# Redesigning a nanobody against an Enterococcus DUF3862 protein

The target is a DUF3862 domain-containing protein from Enterococcus: MKTEVSSSKATNSSKNDTKKESSEKKSEDKSKDNSDLKATYDKINVGDIMNSSEGGSTEDEVKAILGEPASSSTTDIQGISTTTLSWTNVKGGDLLASITVSFSDGKAASKSVSGLKVAKHDKVTADQVNNIATDGSYSEEQARKDLGDPTGITSTNINGEKNDTLIWMKNLDGDLGATVTVSFSNGNAISKSSSGLK

The starting nanobody, numbered sequentially like the target: DVQLQESGGGLVQAGGSLRLSCAASGSTLSDYDSGWWRQAPGKEREFVARIFSSGYTSLADSVKGRFTISIDSAENTLALQMNRLKPEDTAVYYCFAVDESVYWGQGTQVTVSS

Predicted structure:
């Protein structure tokens, strides 16, 4: 009896069809690494827009991670070309999860993710958000402990200051569509806002 | 998407002041990480100042104490107040705004004469 039967039959026919039909996740080399969406997001480097986006991933590098984008737009202002690429239905997130990457000087200058899967967490209240310090003493690590996993992230680098804006839309004590947003400079909170919290 | 347009540039004597304005349309500026950069002929792009959300700011060392950045939420404008100007401040000044995308302004010339 050949190993062909067990591996080719069950695996090839159903897995191949499923893999091929969802090949927009064609970073199959990525899915073999069991990557979740946050881990995929973290593979993309954003460069310092004040230094021609040095350090940022190229379009080809990002496409190797994410596959062909669902949309693309390009503008040129003062010799600076900005291309924004978006991927929808990205693997490892909620339904309709997406990643957007903007390129300036041919390298990633900004990235954003929405639809991150989040673990259950105690509900976040307006009082908790009111108590968040934005003087630089409250860390992103502490925010993840206090507020749970964010549902979205936007990341930039401006003159060597790495900015991450985290958005929570789940595990909130509030109205339907409530949000909490906290922005971090080099991992320390510099601003916060909320909507719809009780 | 936000569109940005600078104004307020011009010629000024050393020691003088100028106020640059960056009008934004299409979106609310306070939702962005925004600021100013400048470029003199033959020089590389130089960061000047940023303001994030409702008040976090950072400025280049070369302009600290002389320049102030602010947002007027009612007018949806970004401002750069430039005091005690020096000839080395001569450049085209551009505003920028950043979220998941990067937006650049068209530039306004500032010339500081000795």
């Amino acid at each position: 009896m050949k190993t062909e039967v067990s591996s080719s039959k069950a695996t090839n026919s159903s897995k191949n069809d499923t893999k091929k039909e969802s090949s927009e996740k064609k970073s199959e080399d990525k899915s073999k690494d069991n990557s979740d969406l946050k881990a995929t997001y973290d593979k993309i480097n954003v460069g310092d827009i004040m230094n021609s986006s040095e350090g940022g991933s190229t379009e080809d590098e990002v496409k190797a991670i994410l596959g062909e984008p669902a949309s693309s737009s390009t503008t040129d202002i003062q010799g600076i070309s900005t291309t924004t690429l978006s991927w929808t239905n990205v693997k490892g997130g909620d339904l309709l999860a997406s990643i957007t990457v903007s390129f300036s000087d041919g390298k990633a200058a900004s990235k954003s993710v929405s639809g991150l899967k989040v673990a259950k967490h105690d509900k976040v209240t307006a009082d908790q958000v009111n108590n968040i310090a934005t003087d630089g003493s409250y860390s992103e690590e502490q925010a993840r402990k206090d507020l749970g996993d964010p549902t979205g992230i936007t990341s930039t680098n401006i003159n060597g200051e790495k900015n991450d804006t985290l958005i929570w839309m789940k595990n909130l004590d509030g109205d339907l569509g409530a949000t909490v947003t906290v922005s971090f400079s080099n991992g320390n909170a510099i601003s916060k806002s909320s909507s719809g919290l009780k | 998407d936000v569109q940005l347009q600078e104004s307020g540039g011009g010629l000024v004597q050393a020691g003088g002041s100028l106020r640059l304005s960056c009008a934004a349309s299409g979106s609310t500026l306070s939702d962005y990480d925004s600021g100013w950069w400048r470029q003199a002929p033959g020089k590389e792009r130089e960061f000047v100042a940023r303001i994030f959300s409702s008040g976090y700011t950072s400025l280049a060392d070369s302009v600290k104490g002389r320049f102030t950045i602010s947002i007027d939420s009612a007018e949806n404008t970004l401002a750069l107040q430039m005091n005690r100007l020096k000839p080395e401040d001569t450049a085209v000044y551009y505003c920028f705004a950043v979220d998941e995308s990067v937006y650049w302004g068209q530039g306004t010339q500032v010339t500081v004469s000795s």

Every structure and binding effect described here is computed, not measured.

## Round 1: Asp99Gly + Ser101Gly

In the binder's CDR3, Asp99 hydrogen-bonds through its backbone to target Ser110, and Ser101 bonds to target Thr84 and Ser102. With both substitutions, predicted binding rises, and this design becomes the reference.

Gly99 keeps the backbone bond, which needs no side chain, while Gly101 only grazes the target. Binder Glu100 loses its bond to target Ser110, but binder Val102 gains contact with target Ser102 and Ala109. Flexible glycines may let the loop settle against the target's strands, though neither can be credited alone.

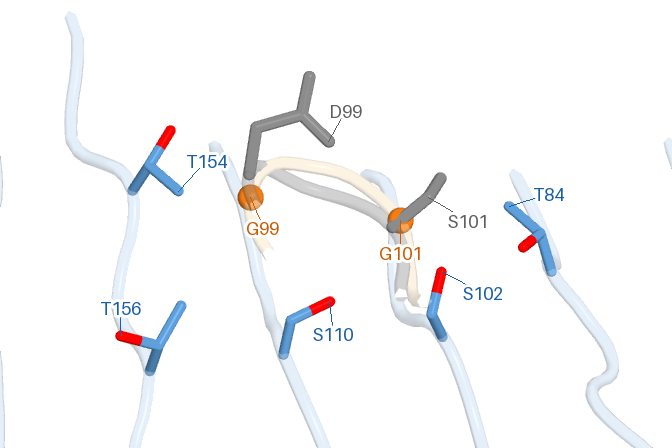
Asp99Gly + Ser101Gly near target Thr84, Ser102 and Ser110, with old side chains gray, new ones orange and target residues blue. These views use one predicted model apiece and draw its polar contacts as dashes; the description keeps to bonds found in a majority of the models.

## Round 2: Asp33Met + Val98Gln

Binder Asp33, in CDR1, touches target Ile158 and hydrogen-bonds to target Asn163. Binder Val98, in CDR3, rests against target Thr156 and Ile158. Compared with the reference, the pair is predicted to bind far more weakly.

No reliable pose emerges, so there are no contacts to inspect. A longer, polar glutamine may fit poorly in valine's place, but methionine could also contribute.

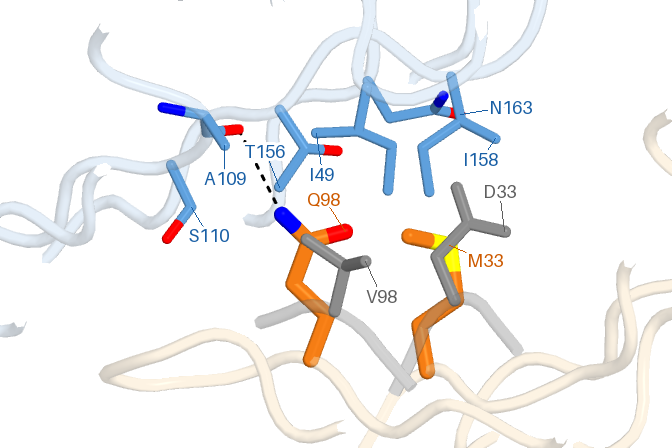
Asp33Met + Val98Gln with target Thr156, Ile158 and Asn163.

## Round 3: Asp33Tyr

Binder Asp33, beside target Ile158 and Asn163, now changes alone. Predicted binding is on par with the reference, so aspartate stays.

Tyrosine preserves the hydrogen bond to target Asn163, still touches Ile158 and reaches Ile190. Nearby, binder Tyr56 gains a bond to target Ser185, while binder Ser58 loses one to target Glu161. There seems to be room for a ring, with gains and losses roughly cancelling.

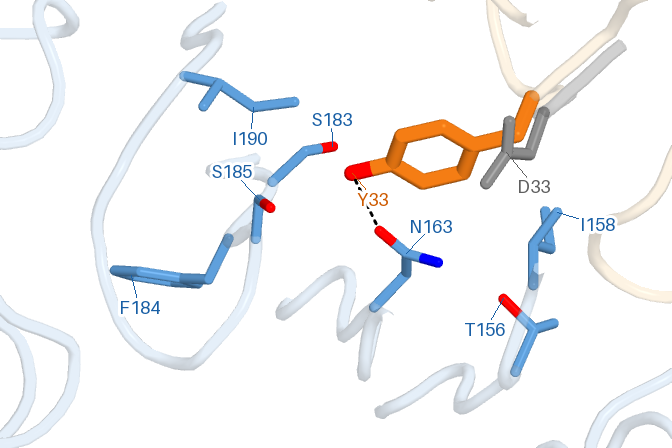
Asp33Tyr with target Ile158, Asn163 and Ile190.

## Round 4: Val98Thr + Val102Tyr

Both valines are in the binder's CDR3. Val98 meets target Thr156 and Ile158, and Val102 meets target Thr82, Ser102 and Ala109. Honestly, this mutant looks like a big step backward in the prediction, and it is dropped.

Thr98 keeps valine's partners, but Tyr102 shifts to target Ile49 and Ser104. Binder Glu100 loses its backbone bond to target Ser102, and binder Trp104 loses its contact with target Met50 and its bond to Thr82. The bulky ring may displace the loop, though threonine's added polarity could matter too.

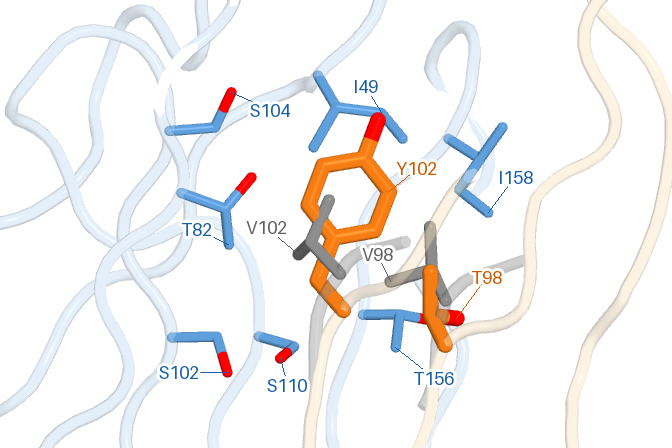
Val98Thr + Val102Tyr with target Ile49, Thr82, Ser104, Thr156 and Ile158.

## Round 5: Arg50His + Ser54Asn

In the binder's CDR2, Arg50 forms a salt bridge with target Glu161, and Ser54 hydrogen-bonds to the backbone of target Ile190. The variant is predicted to bind about as tightly as the reference, which stands.

His50 makes a hydrogen bond to target Glu161, and Asn54 lies against target Ser191. Trading the salt bridge for a simpler polar contact appears affordable, at least in this pairing.

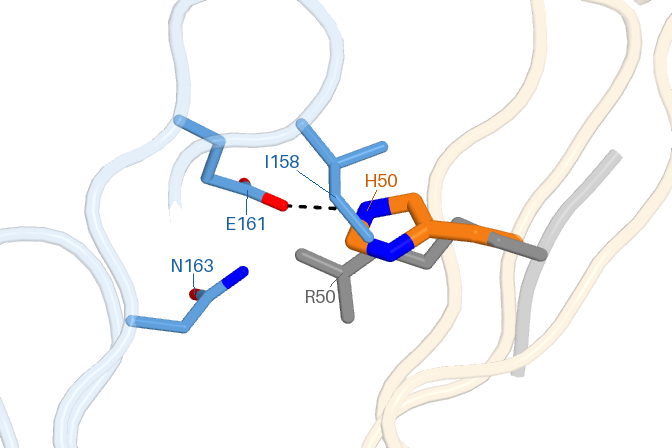
Arg50His with target Ile158, Glu161 and Asn163.

## Round 6: Asp33Ile

This substitution returns to binder Asp33, with its contact to target Ile158 and hydrogen bond to Asn163. With isoleucine there, modelled binding rises, making this the new reference.

Ile33 nestles against both target residues without the hydrogen bond. Binder Arg45 gains contact with target Met50, and binder Phe96 with target Ile49, while binder Tyr56 and Ser58 lose their bonds to target Glu161. A compact hydrocarbon probably suits target Ile158 better than a charge does. Since tyrosine brought no predicted gain, shape seems to matter as well.

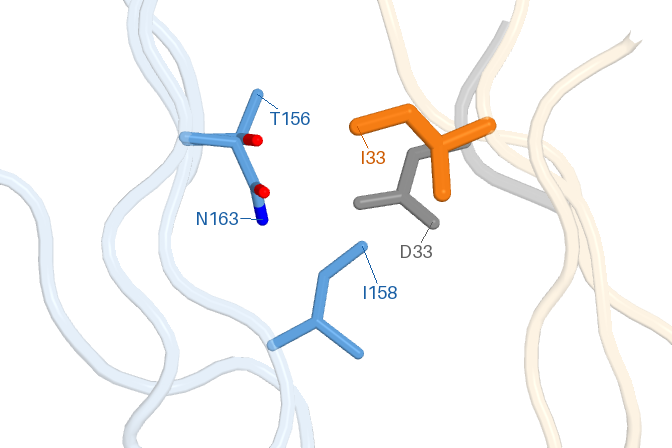
Asp33Ile with target Thr156, Ile158 and Asn163.

## Round 7: Gly101Ala

Binder Gly101 only brushes target Ser102 and Ser110. Against the reference, the alanine version is predicted to be equivalent, and glycine is kept.

Ala101 also makes only faint contact. The backbone bond to target Ser102 passes from binder Glu100 to binder Val102, suggesting that the loop absorbs a methyl group with a small adjustment.

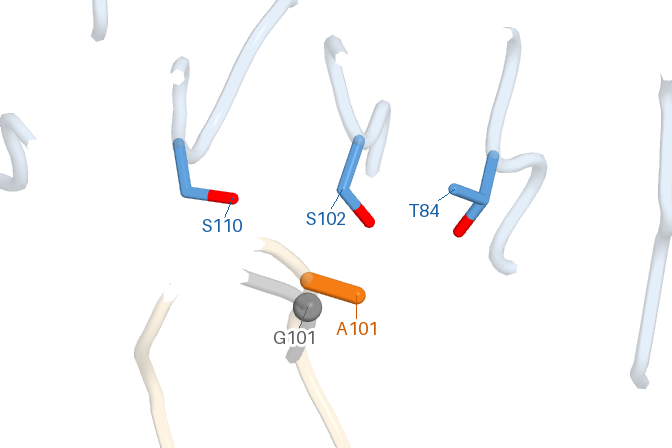
Gly101Ala with target Thr84, Ser102 and Ser110.

## Round 8: Phe96Pro

Binder Phe96, at the base of CDR3, lies against the hydrophobic target residues Ile49, Met50 and Ile158. Predicted binding after Phe96Pro is far worse than that of the reference, and the substitution is discarded.

The complex has no dependable pose. Proline removes the aromatic ring and constrains the backbone, and either could undermine this patch.

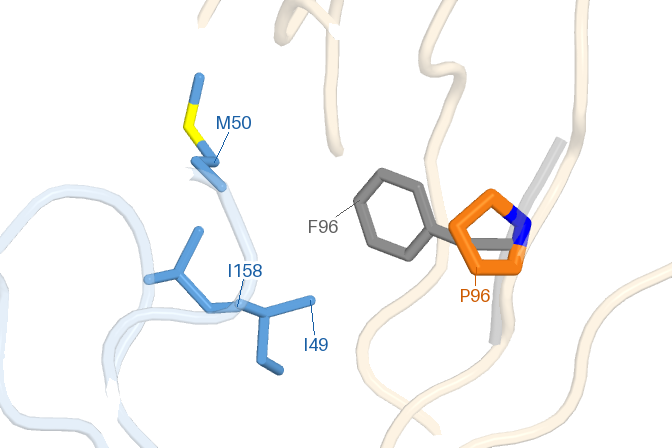
Phe96Pro with target Ile49, Met50 and Ile158.

## Round 9: Phe52Ser + Phe96Val

Binder Phe52, in CDR2, covers target Asn163, Ser183 and Ile190, while binder Phe96 covers target Ile49, Met50 and Ile158. In the model, this mutant looks like a major setback and goes no further.

Again the binder cannot be placed with confidence. Valine is hydrophobic but may be too short to span phenylalanine's patch, although the pair cannot separate that from the effect of Ser52.

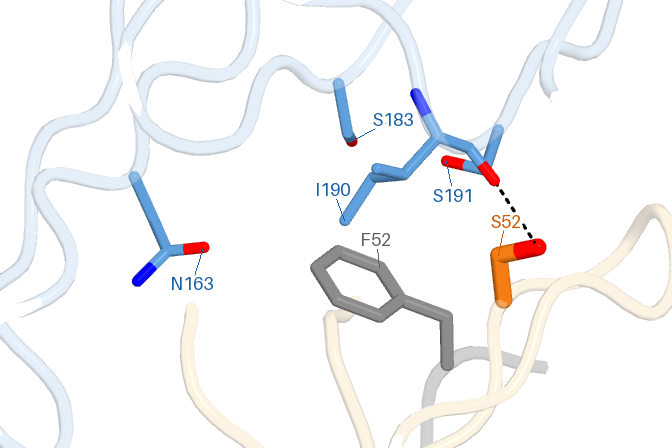
Phe52Ser with target Asn163, Ser183, Ile190 and Ser191.

## Round 10: Ser54Pro

In the current reference, binder Ser54 touches target Ser191. The proline variant is predicted to bind less tightly, so serine remains.

Pro54 has no lasting target contact. Binder Arg50 gains contacts with target Ile158 and Glu161, but binder Phe47 loses target Ile158 and binder Phe96 loses target Ile49. Proline may reshape CDR2 enough to loosen hydrophobic packing farther away.

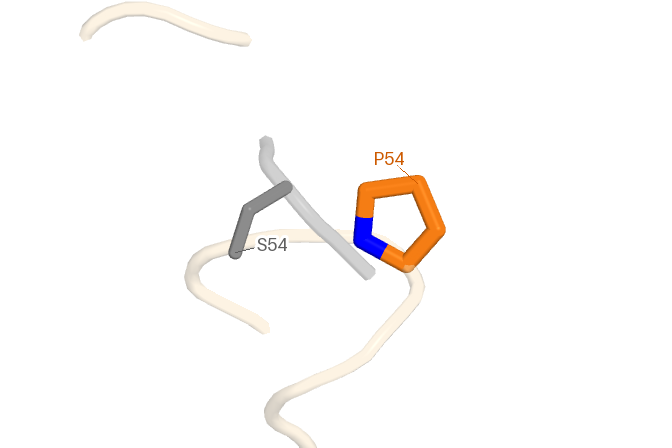
Ser54Pro, with the old binder laid onto the new pose and no target residue close enough to draw.

## Round 11: Tyr56Trp

Binder Tyr56, also in CDR2, leans on target Ile190. With tryptophan in its place, predicted binding drops, and the reference is unchanged.

The larger ring finds no new partner. As in round 10, binder Arg50 gains contacts while binder Phe96 loses target Ile49. The extra bulk may nudge the binder away from its best fit.

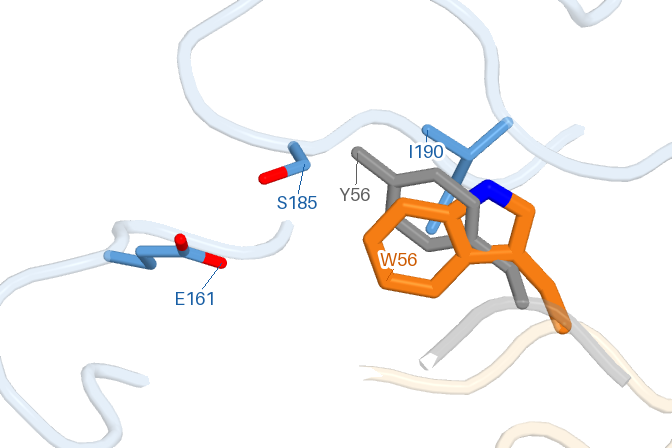
Tyr56Trp with target Glu161, Ser185 and Ile190.

## Round 12: Phe52Glu

Here binder Phe52, which contacts target Asn163, Ser183 and Ile190, changes by itself. Set against the reference, predicted binding is equivalent, and the substitution is not carried forward.

Glu52 hardly reaches the target, but binder Arg50 gains a hydrogen bond to target Asn163, and binder Tyr56 gains one to target Glu161. These may compensate for the missing ring. Its dispensability here points toward Phe96Val as the likelier problem in round 9.

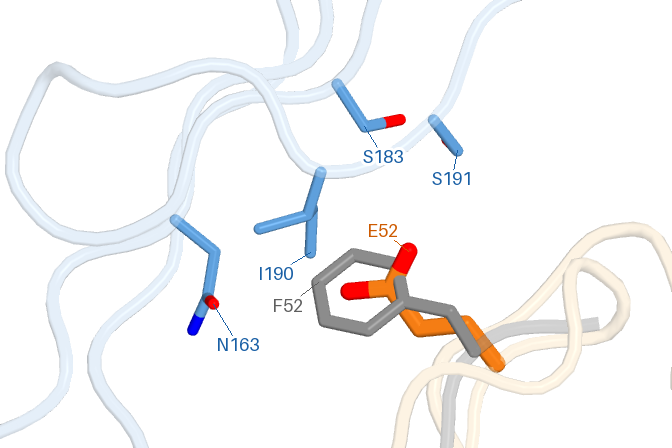
Phe52Glu with target Asn163, Ser183, Ile190 and Ser191.

## Round 13: Arg50His

Binder Arg50, the salt-bridge partner of target Glu161, is now replaced on its own. Computed binding is on par with the reference, so arginine is retained.

His50 hydrogen-bonds to target Glu161, as does binder Tyr56, and binder Trp104 regains its bond to target Thr82. Together with round 5, this suggests that hydrogen bonding can satisfy the glutamate without a full positive charge.

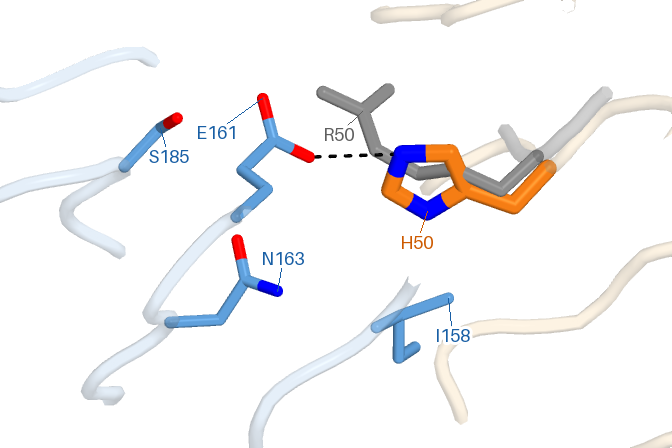
Arg50His with target Ile158, Glu161, Asn163 and Ser185.

## Round 14: Val98Asn

Binder Val98 sits against target Thr156 in the current reference. Frankly, the asparagine mutant looks like a large step backward in predicted binding, and it is set aside.

Asn98 still touches target Thr156 and adds Ile49, so the contacts alone do not explain the loss. Burying a polar amide without a hydrogen-bond partner may be costly. That would fit the glutamine and threonine variants too, although both came with a second substitution.

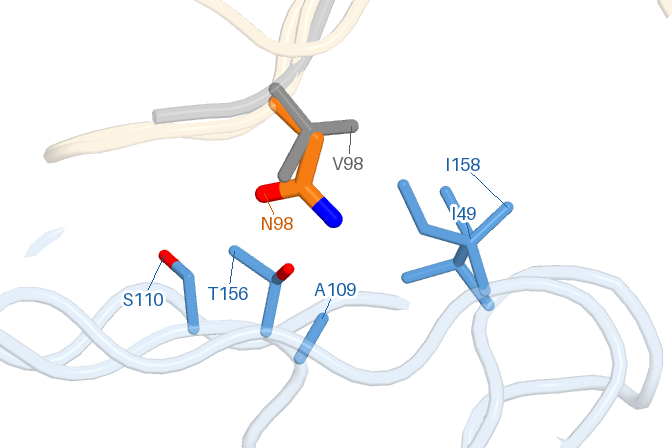
Val98Asn with target Ile49, Thr156 and Ile158.

## Round 15: Phe96Glu

This round revisits binder Phe96 and its contacts with target Ile49, Met50 and Ile158. The glutamate variant is predicted to bind far less tightly than the reference and is not kept.

No trustworthy pose is found. Glutamate lacks proline's backbone constraint, so the likely common cause is the missing hydrophobic ring, compounded here by a charge facing nonpolar side chains.

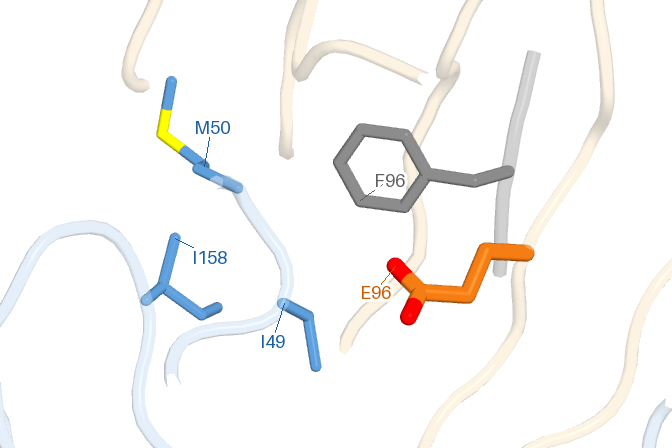
Phe96Glu with target Ile49, Met50 and Ile158.

## Round 16: Ile33Tyr + Phe96Tyr

Binder Ile33 touches target Ile158 and Asn163, and binder Phe96 touches target Ile49, Met50 and Ile158. With tyrosine at both positions, predicted binding drops sharply, and the reference holds.

Tyr33 keeps its predecessor's partners and adds a hydrogen bond to target Thr156. Tyr96 no longer reaches target Ile49, and binder Trp104 loses target Met50. Rounds 3 and 6 imply some cost from giving up Ile33. A hydroxyl intruding on the hydrophobic patch at position 96 may add to it, but this is not tested separately.

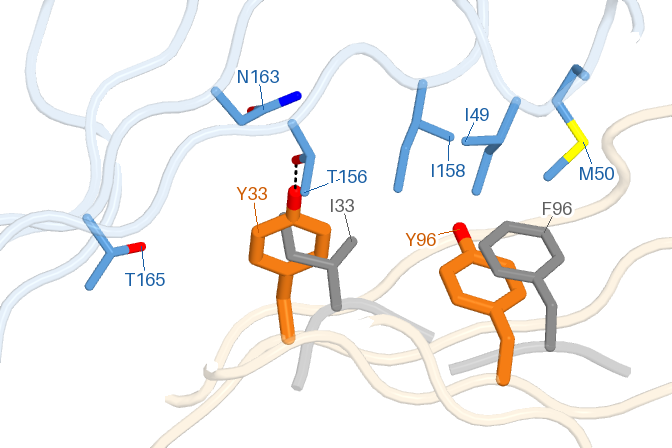
Ile33Tyr + Phe96Tyr with target Ile49, Met50, Thr156, Ile158 and Asn163.

## Round 17: Ile33Asp + Ser58Arg

Binder Ile33 contacts target Ile158 and Asn163, whereas binder Ser58, in CDR2, has no persistent target partner. Relative to the reference, the pair is predicted to be weaker and is left behind.

Arg58 forms a salt bridge with target Glu161. However, Asp33 keeps only target Ile158, binder Phe96 loses target Ile49, and binder Phe52 loses target Ser183. The new bridge apparently cannot make up for reversing round 6, though its own effect is unknown.

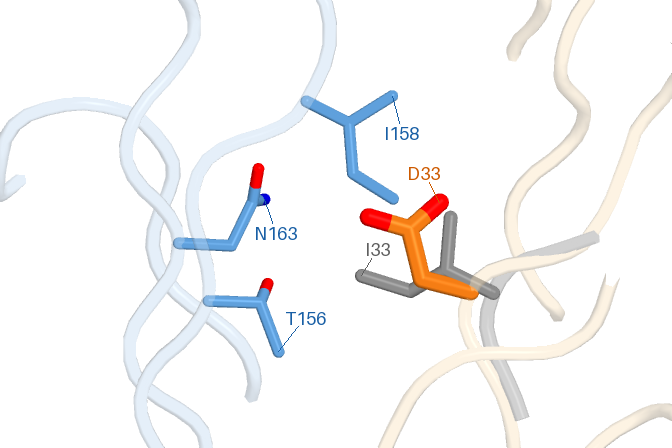
Ile33Asp with target Thr156, Ile158 and Asn163.

## What this target wants

The best design is the round 6 reference, carrying Asp33Ile + Asp99Gly + Ser101Gly. It has a confidently modelled interface and is predicted to bind far better than the starting nanobody.

Its sequence: DVQLQESGGGLVQAGGSLRLSCAASGSTLSDYISGWWRQAPGKEREFVARIFSSGYTSLADSVKGRFTISIDSAENTLALQMNRLKPEDTAVYYCFAVGEGVYWGQGTQVTVSS

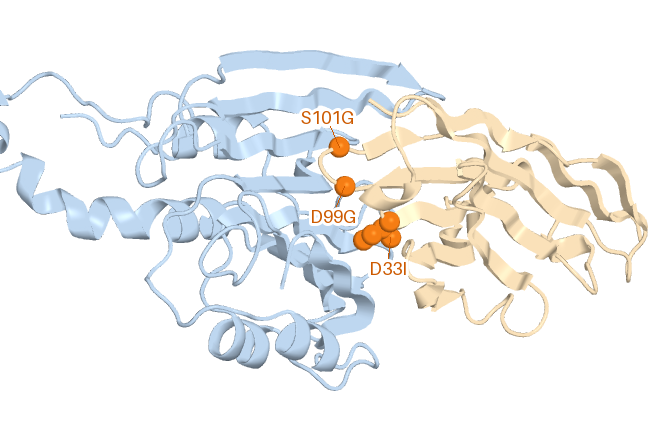
The whole final complex, with the target pale blue, the binder pale orange and side chains that differ from the start as orange spheres.

Above all, the predictions favor hydrophobic cover for target Ile49, Met50 and Ile158. On the binder, that means phenylalanine at 96, isoleucine at 33 and nonpolar valine at 98, next to target Thr156. The binder's framework residues Trp37, Phe47 and Trp104 share this surface, while its Arg45 forms a salt bridge with target Asp105 and its Tyr94 and Gln106 meet target Gln78. None of these framework positions was varied.

Where CDR3 makes backbone bonds to target Ser102 and Ser110, the predictions favor small residues: glycine at binder position 99 and glycine or alanine at 101, with valine retained at 102. CDR2 is partly forgiving, accepting arginine or histidine at 50 and phenylalanine or glutamate at 52.

The predictions argue against replacing binder Phe96, putting a polar side chain at 98, or introducing proline at 54 or tryptophan at 56. Bulk at 102 is also suspect, though it was only tried in a pair. Added hydrogen bonds and salt bridges do not rescue predicted binding in the variants that loosen the hydrophobic contacts.